Q: The target is GTP cyclohydrolase 1 from Pseudomonas: MQNDKERSHAKARQGVIDILEYLGEDTNRQGLHETPERFLKSMVAQTVGYSQDPYRVLEKFFEEVAGYKNLIMLQNIHFESMCEHHLAPIVGNATVGYIPNGRVVGLSKLARVVDIFAKRLQIQERLTSEIGLALDEVLRPKGVGVIIRAKHNCLCTRGAYKPNANMTTTYFSGVLDSDAIKRGEFYTAAALPWGNGVHHSQ

The starting binder is a nanobody, numbered sequentially along its chain: EVQLVESGGGLVQAGGSLGLSCSASGLRFRTNTHGWYRQAPGKQREFVARILRDGNTSYADTVKGRFTISRDNAKNTVYLQMNSLKPEDTAVYYCSSKDRYTNPYWGQGTLVTVSS

Predicted structure:
Amino acid sequence: MQNDKERSHAKARQGVIDILEYLGEDTNRQGLHETPERFLKSMVAQTVGYSQDPYRVLEKFFEEVAGYKNLIMLQNIHFESMCEHHLAPIVGNATVGYIPNGRVVGLSKLARVVDIFAKRLQIQERLTSEIGLALDEVLRPKGVGVIIRAKHNCLCTRGAYKPNANMTTTYFSGVLDSDAIKRGEFYTAAALPWGNGVHHSQ
Amino acid sequence: EVQLVESGGGLVQAGGSLGLSCSASGLRFRTNTHGWYRQAPGKQREFVARILRDGNTSYADTVKGRFTISRDNAKNTVYLQMNSLKPEDTAVYYCSSKDRYTNPYWGQGTLVTVSS
């Protein structure tokens, strides 16, 4: 209902004001006048993935008559997410790949699916598994691989102060889970450098 | 134990309308994504409609404009209103529901037959 949404927004805005006052700030000063509304808009923008359907994105696949049968991989997919524990940034890269079984999706769709799941409150482990499970369900491939490497702002700037630490999480299914040689090929492909210093052999 | 029970299937003439319901239990209905799929004889199960936790919807191109998915969080029920039915809509219709980690749960299905 439109009125319920307006009431919910007003309560959320007052909550931000209450937090600022709890911190000892004067919420009437000119620098903070628009801050509650700006904060809410930012939070909504960073969580827009809740209103998007990643399964529908993947369901726009092609049926391949001649059938590409080898690993398809998109690496270095930049993402920004928000940790549900502290509402702090998680910033990193995803590598997503699969071995098709008749269904192939455009590479931009893989990147979009990563973005949809990332723009939700997250735990890195769940982000990794949500991407992998979505590919498995819709594309029904022979195997899926997902690798995420990310920095957590709370680890980098708070308490422990570990600015260089990266968290790695993985998801493997099908032949990429059961066959160590195939999984090794996935890791090798994911580690291949691109850009400065890369020769044309790949 | 998770249970999804579809109802409302039956025989209807082409151009007619039919409403399906799916009653859910044993799951976190409010936070799940719910959907309808269908399977005609000799064909693979295909997507029909999906509704997200915030009420946003997605539809297969073949049903867009004719079918409407909705949810009632208070009754733990998902609905599919089917209008302007065609013989090619004949299928067993399955309700689905999923949380953020797992493959979907499925109902047993309800048969919809559209006669010409």

A: All structures and binding effects here come from computation, not measurement.

Q: Rate Leu52Phe + Tyr101Phe as a change to the binder. Leu52, in CDR2, rests against the target's Ser51, Gln52 and Asp53, and Tyr101, in CDR3, against its Arg126.

A: Very harmful, the prediction says. No reliable bound structure emerges. Extra bulk at 52 or the missing hydroxyl at 101 could be responsible, but the pair cannot separate them.

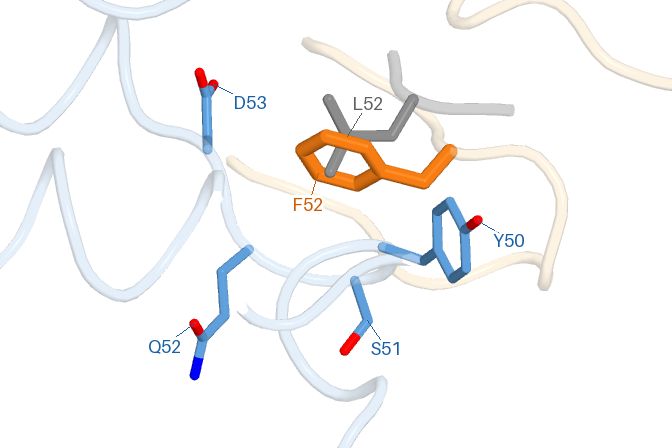
Leu52Phe beside the target's Ser51, Gln52 and Asp53, with the old side chain gray, the new one orange and target residues blue. These views use one predicted model apiece and draw its polar contacts as dashes; only those that persist from model to model count as bonds in the text.

Q: Would the binder do better or worse after Arg100Met? This CDR3 arginine forms a salt bridge with the target's Glu130, hydrogen-bonds to its Leu121 backbone and touches Arg126, though Arg120 and Arg126 share its charge.

A: Much worse, by prediction, with no dependable pose. In this design, arginine's polar bonds probably outweigh the repulsion, and methionine cannot make them.

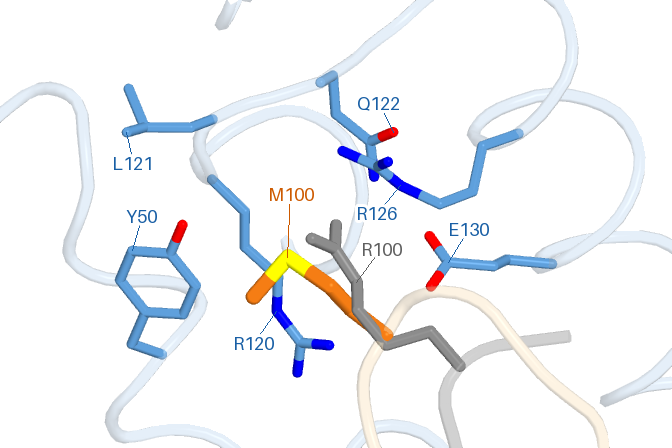
Arg100Met near the target's Arg120, Leu121, Arg126 and Glu130.

Q: How does Arg100Val + Asn103Tyr stack up against the starting design? Arg100 has those same partners, and Asn103, also in CDR3, only grazes the target's Leu133.

A: Far behind in predicted binding, again without a trustworthy pose. Losing arginine's bonds may be enough, though the tyrosine could contribute.

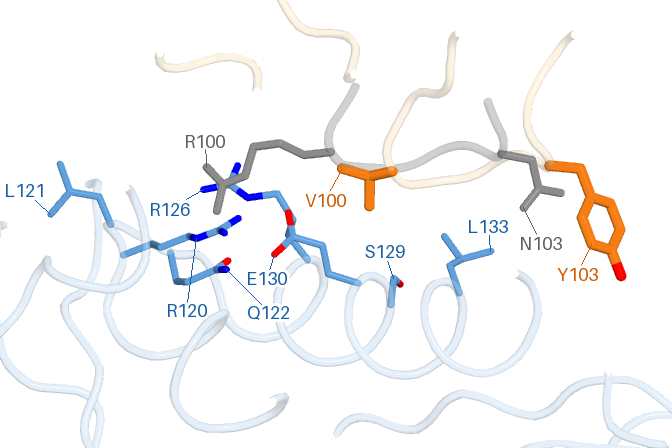
Arg100Val + Asn103Tyr near the target's Arg126, Glu130 and Leu133.

Q: Rate Pro104Tyr. This CDR3 proline lies against the target's Glu137.

A: Neutral, most likely, in the model. Tyrosine keeps that contact and adds a hydrogen bond to Glu137. The binder's Thr102 meets the target's Leu133, but Tyr101 leaves the target's Arg126, so gains and losses may cancel. The starting design remains the incumbent.

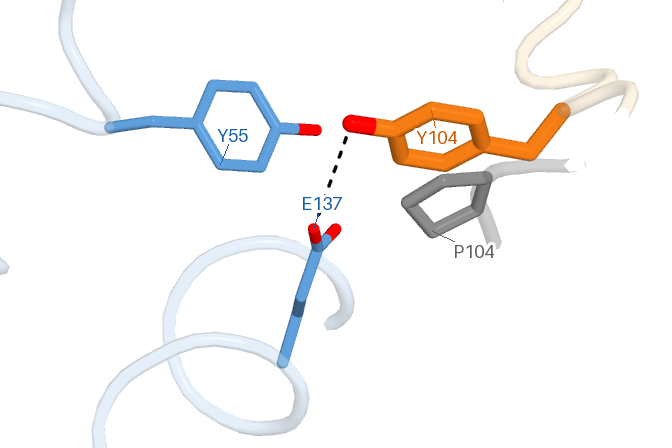
Pro104Tyr beside the target's Tyr55 and Glu137.

Q: Is binding better or worse after Lys98Arg + Tyr101Gln? In CDR3, Lys98 touches and hydrogen-bonds to the target's Tyr55, while Tyr101 leans on its Arg126.

A: Better, as predicted, and this candidate becomes the incumbent. Arg98 keeps both Tyr55 interactions and adds a salt bridge to the target's Glu137. Gln101 stays against Arg126 and hydrogen-bonds to the target's Ser129, although framework Gln44 loses its bond to the target's Arg103. Arginine's broad charged tip plausibly serves two partners at once, but neither swap can take sole credit.

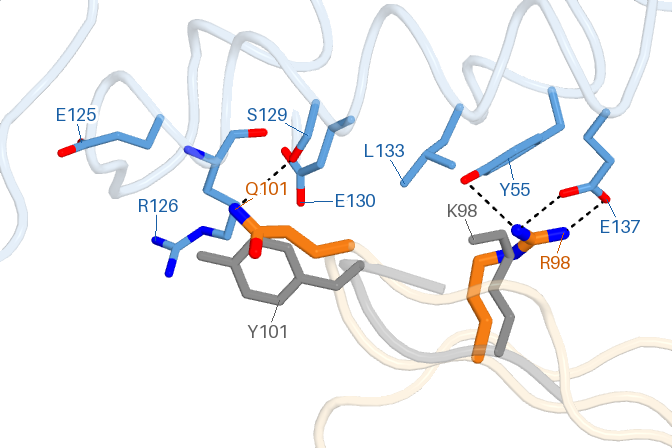
Lys98Arg + Tyr101Gln among the target's Tyr55, Arg126, Ser129 and Glu137.

Q: How does Leu52Ala compare with the incumbent? Leu52 sits against the target's Ser51, Gln52 and Asp53.

A: Far behind, computationally, and no convincing complex forms. Alanine is probably too short to cover this target loop as leucine does.

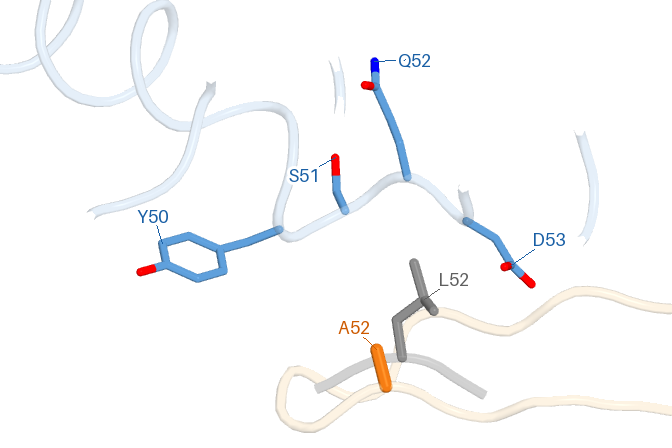
Leu52Ala beside the target's Ser51, Gln52 and Asp53.

Q: Rate Asn56Ser + Tyr59Phe, both in CDR2. Asn56 hydrogen-bonds to the backbone of the target's Ser51, and Tyr59 just brushes its Arg56.

A: Neutral, going by the prediction, so neither is kept. Ser56 hardly reaches Ser51, and the binder's Asp54 also loses a hydrogen bond there, while Phe59 bonds to Arg56 through its backbone. Either the Ser51 bonds matter little or the new one offsets them.

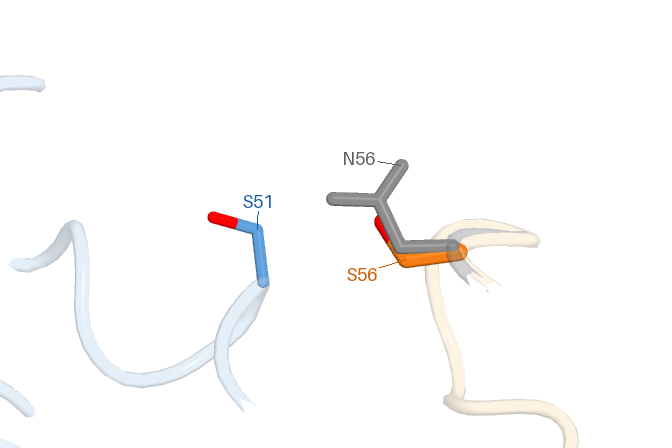
Asn56Ser beside the target's Ser51.

Q: Would the binder bind better or worse after Thr102Ser? This CDR3 threonine has no lasting contact with the target.

A: Better, the model indicates, making a new incumbent. Ser102 nestles against the target's Glu130 and hydrogen-bonds to it; dropping threonine's methyl may let the hydroxyl get close. The wider interface shifts too. Framework Gln44 and the Arg45 backbone bond to the target's Arg140, while the binder's Asp54 eases off Ser51. Its Arg100 loses both the Leu121 bond and the unfavorable closeness to Arg126.

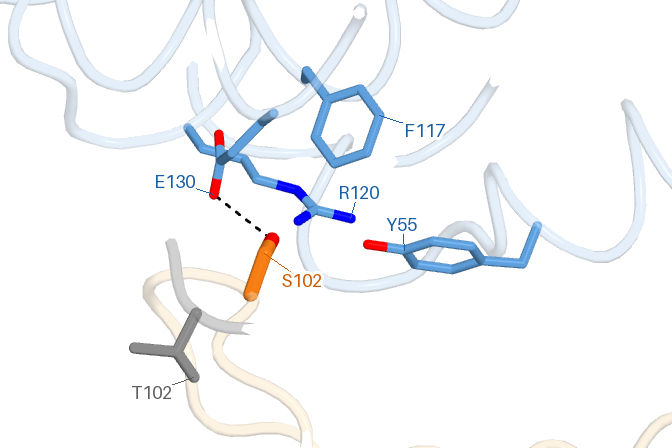
Thr102Ser near the target's Arg120 and Glu130, with the old binder laid onto the new pose.

Q: How does Arg100Met stack up against this incumbent? The binder's Arg100 now only lies against the target's Tyr50.

A: Ahead of it in predicted binding, and it is carried forward. Methionine keeps the Tyr50 contact. With no salt bridge left to lose, an uncharged, flexible side chain probably suits the aromatic ring at less cost than arginine. The same swap was very damaging when arginine had polar partners, so its value seems to depend on the pose.

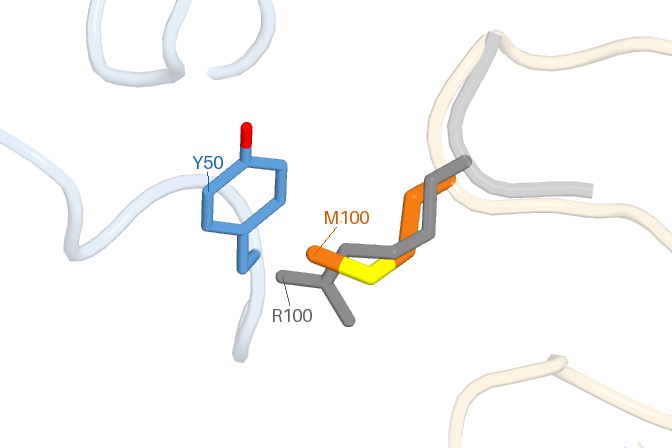
Arg100Met beside the target's Tyr50.

Q: Rate Asp54His. This CDR2 aspartate makes only glancing contact with the target's Ser51.

A: Harmful, most likely, on the computed result, so Asp54 stays. Histidine sits more fully against Ser51, and the contacts do not explain the decline.

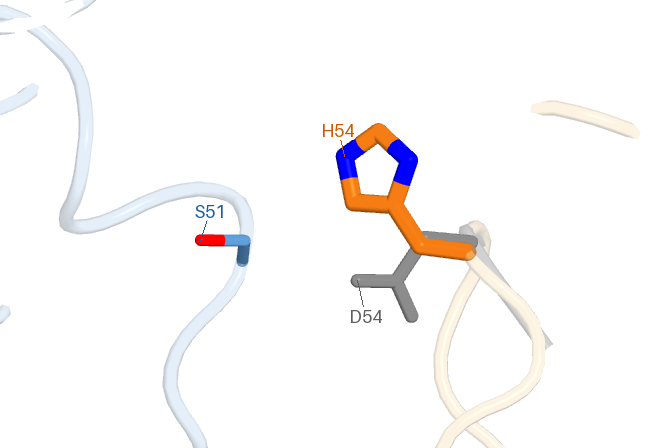
Asp54His beside the target's Ser51.

Q: Better or worse after Ser102Glu? The binder's Ser102 touches and hydrogen-bonds to the target's Glu130.

A: Much worse, according to the prediction. Glutamate gains a salt bridge to the target's Arg120, a hydrogen bond to its Tyr55 and contact with its Phe117, but presses a negative charge against Glu130. The binder's Asp54 and Asn56 engage Ser51, while Arg45 releases Arg140. Repulsion and added bulk probably outweigh the new bonds.

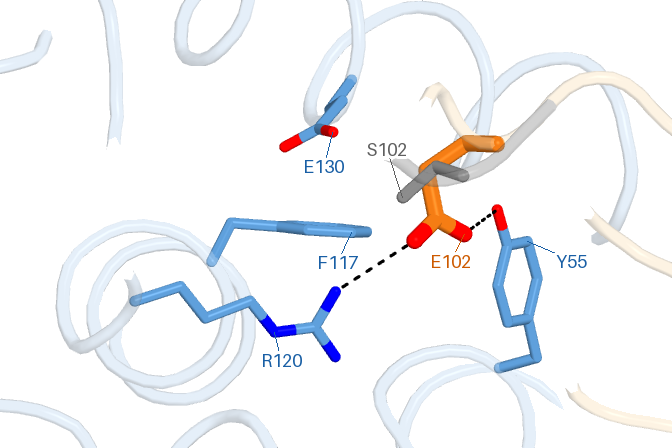
Ser102Glu among the target's Tyr55, Phe117, Arg120 and Glu130.

Q: How does Leu52Phe alone fare against the incumbent? Leu52 now rests on the target's Gln52 and Asp53.

A: Far behind, as modelled. Phenylalanine touches the same residues, and the binder's Arg50 meets the target's Tyr55, but Phe47 and Ser58 both come away from the target's Arg56. The ring may displace the surrounding surface. With alanine also faring poorly, this site appears sensitive to size in both directions.

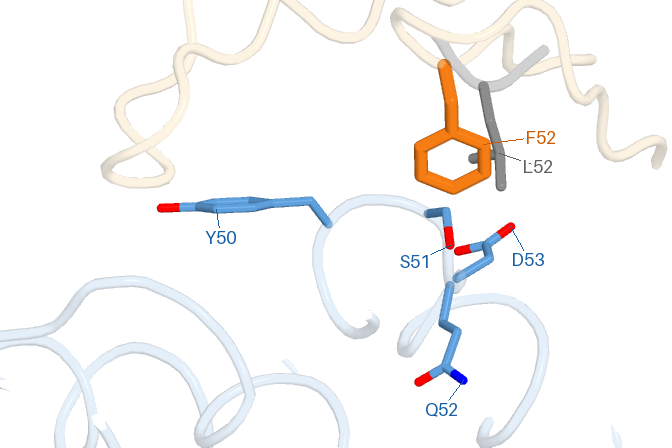
Leu52Phe beside the target's Gln52 and Asp53.

Q: Rate Arg98Ser + Gln101Ala. The binder's Arg98 touches and hydrogen-bonds to the target's Tyr55 and pairs with its Glu137, while Gln101 lies against its Arg126.

A: Very harmful, by prediction, leaving no credible pose. Both replacements are probably too short to reach those partners, though their shares of the loss are unclear.

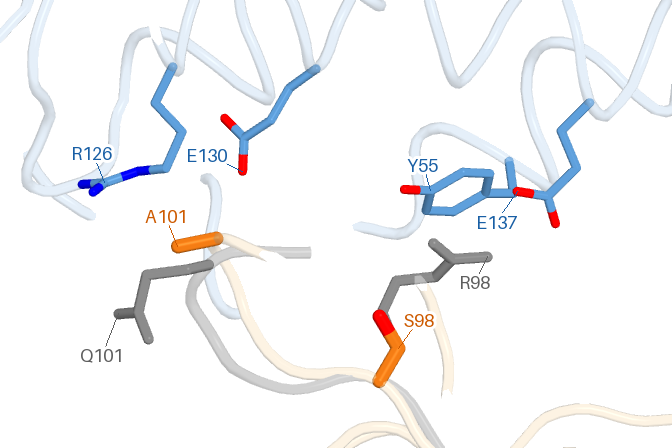
Arg98Ser + Gln101Ala near the target's Tyr55, Arg126 and Glu137, with the variant laid onto the earlier design's pose.

Q: Would Arg98Thr alone be better or worse? It replaces the same link to the target's Tyr55 and Glu137.

A: Worse, apparently, in the model. Threonine holds no consistent contact with the target. The binder's Arg50 gains contact with Tyr55, but Phe47 loses the target's Arg56. This supports the idea that position 98 needs reach and positive charge.

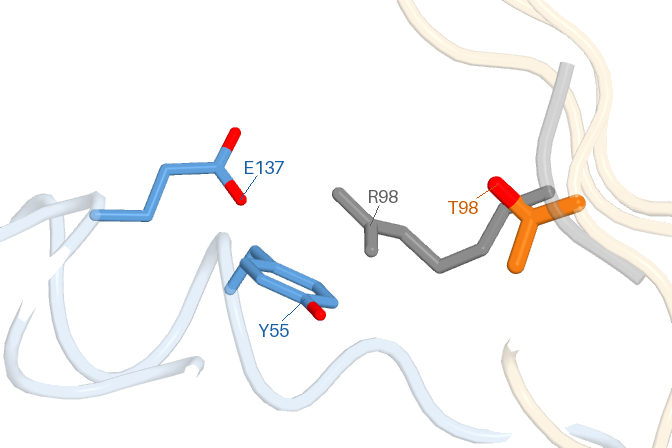
Arg98Thr near the target's Tyr55 and Glu137.

Q: How does Ser102Tyr stack up against the incumbent? It replaces the binder's serine that bonds to the target's Glu130.

A: Far behind it in predicted binding. Tyrosine contacts the target's Tyr55, Phe117 and Glu130 and hydrogen-bonds to Arg120, and the binder's Asp54 and Asn56 engage Ser51. However, the Glu130 hydrogen bond is gone, Met100 leaves the target's Tyr50 and Gln101 leaves its Arg126. Since tyrosine is uncharged, bulk alone may be enough to unseat the loop.

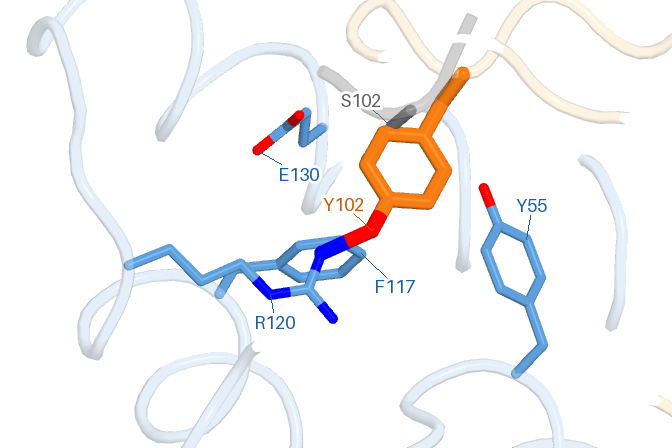
Ser102Tyr among the target's Tyr55, Phe117, Arg120 and Glu130.

Q: Which design comes out best overall?

A: The one carrying Lys98Arg + Arg100Met + Tyr101Gln + Thr102Ser, all in CDR3. It has a confidently modelled interface and is predicted to bind far better than the start.

Its sequence is: EVQLVESGGGLVQAGGSLGLSCSASGLRFRTNTHGWYRQAPGKQREFVARILRDGNTSYADTVKGRFTISRDNAKNTVYLQMNSLKPEDTAVYYCSSRDMQSNPYWGQGTLVTVSS

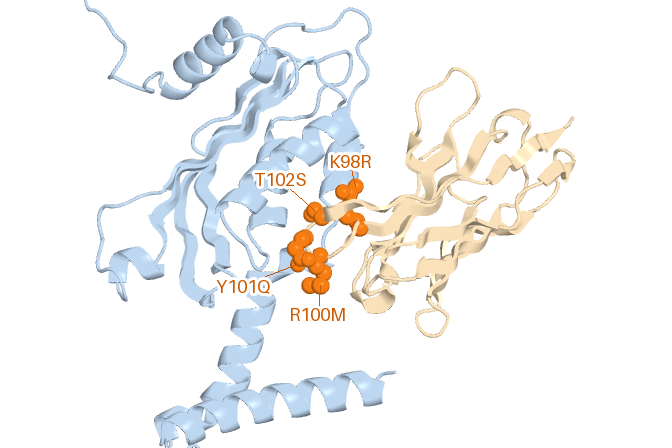
The whole final complex, with the target pale blue, the binder pale orange and side chains that differ from the start as orange spheres.

Q: What does this target want from a binder?

A: In CDR3, the predictions favor a long, positive side chain at 98 to span the target's Tyr55 and Glu137, and a small hydroxyl-bearing one at 102 for its Glu130. Glutamine at 101 lies against the target's Arg126, though its benefit is never isolated. Methionine at 100 suits the target's Tyr50, but is favored only once arginine there has lost its polar partners.

In CDR2, they favor the medium-sized, nonpolar Leu52 against the target's Gln52 and Asp53. The best model also retains charge pairs from the binder's Arg50 to the target's Asp53 and Glu59, and from framework Asp61 to the target's Arg56. Framework Phe47 rests on Arg56 and Glu59, while Gln44 and Arg45 hold the target's Arg140. None of these supporting positions is swapped.

The predictions argue against shrinking 98, putting alanine or phenylalanine at 52, histidine at 54, or a bulky or acidic residue at 102. Extra contacts are no guarantee of better predicted binding, especially when neighboring residues lose theirs.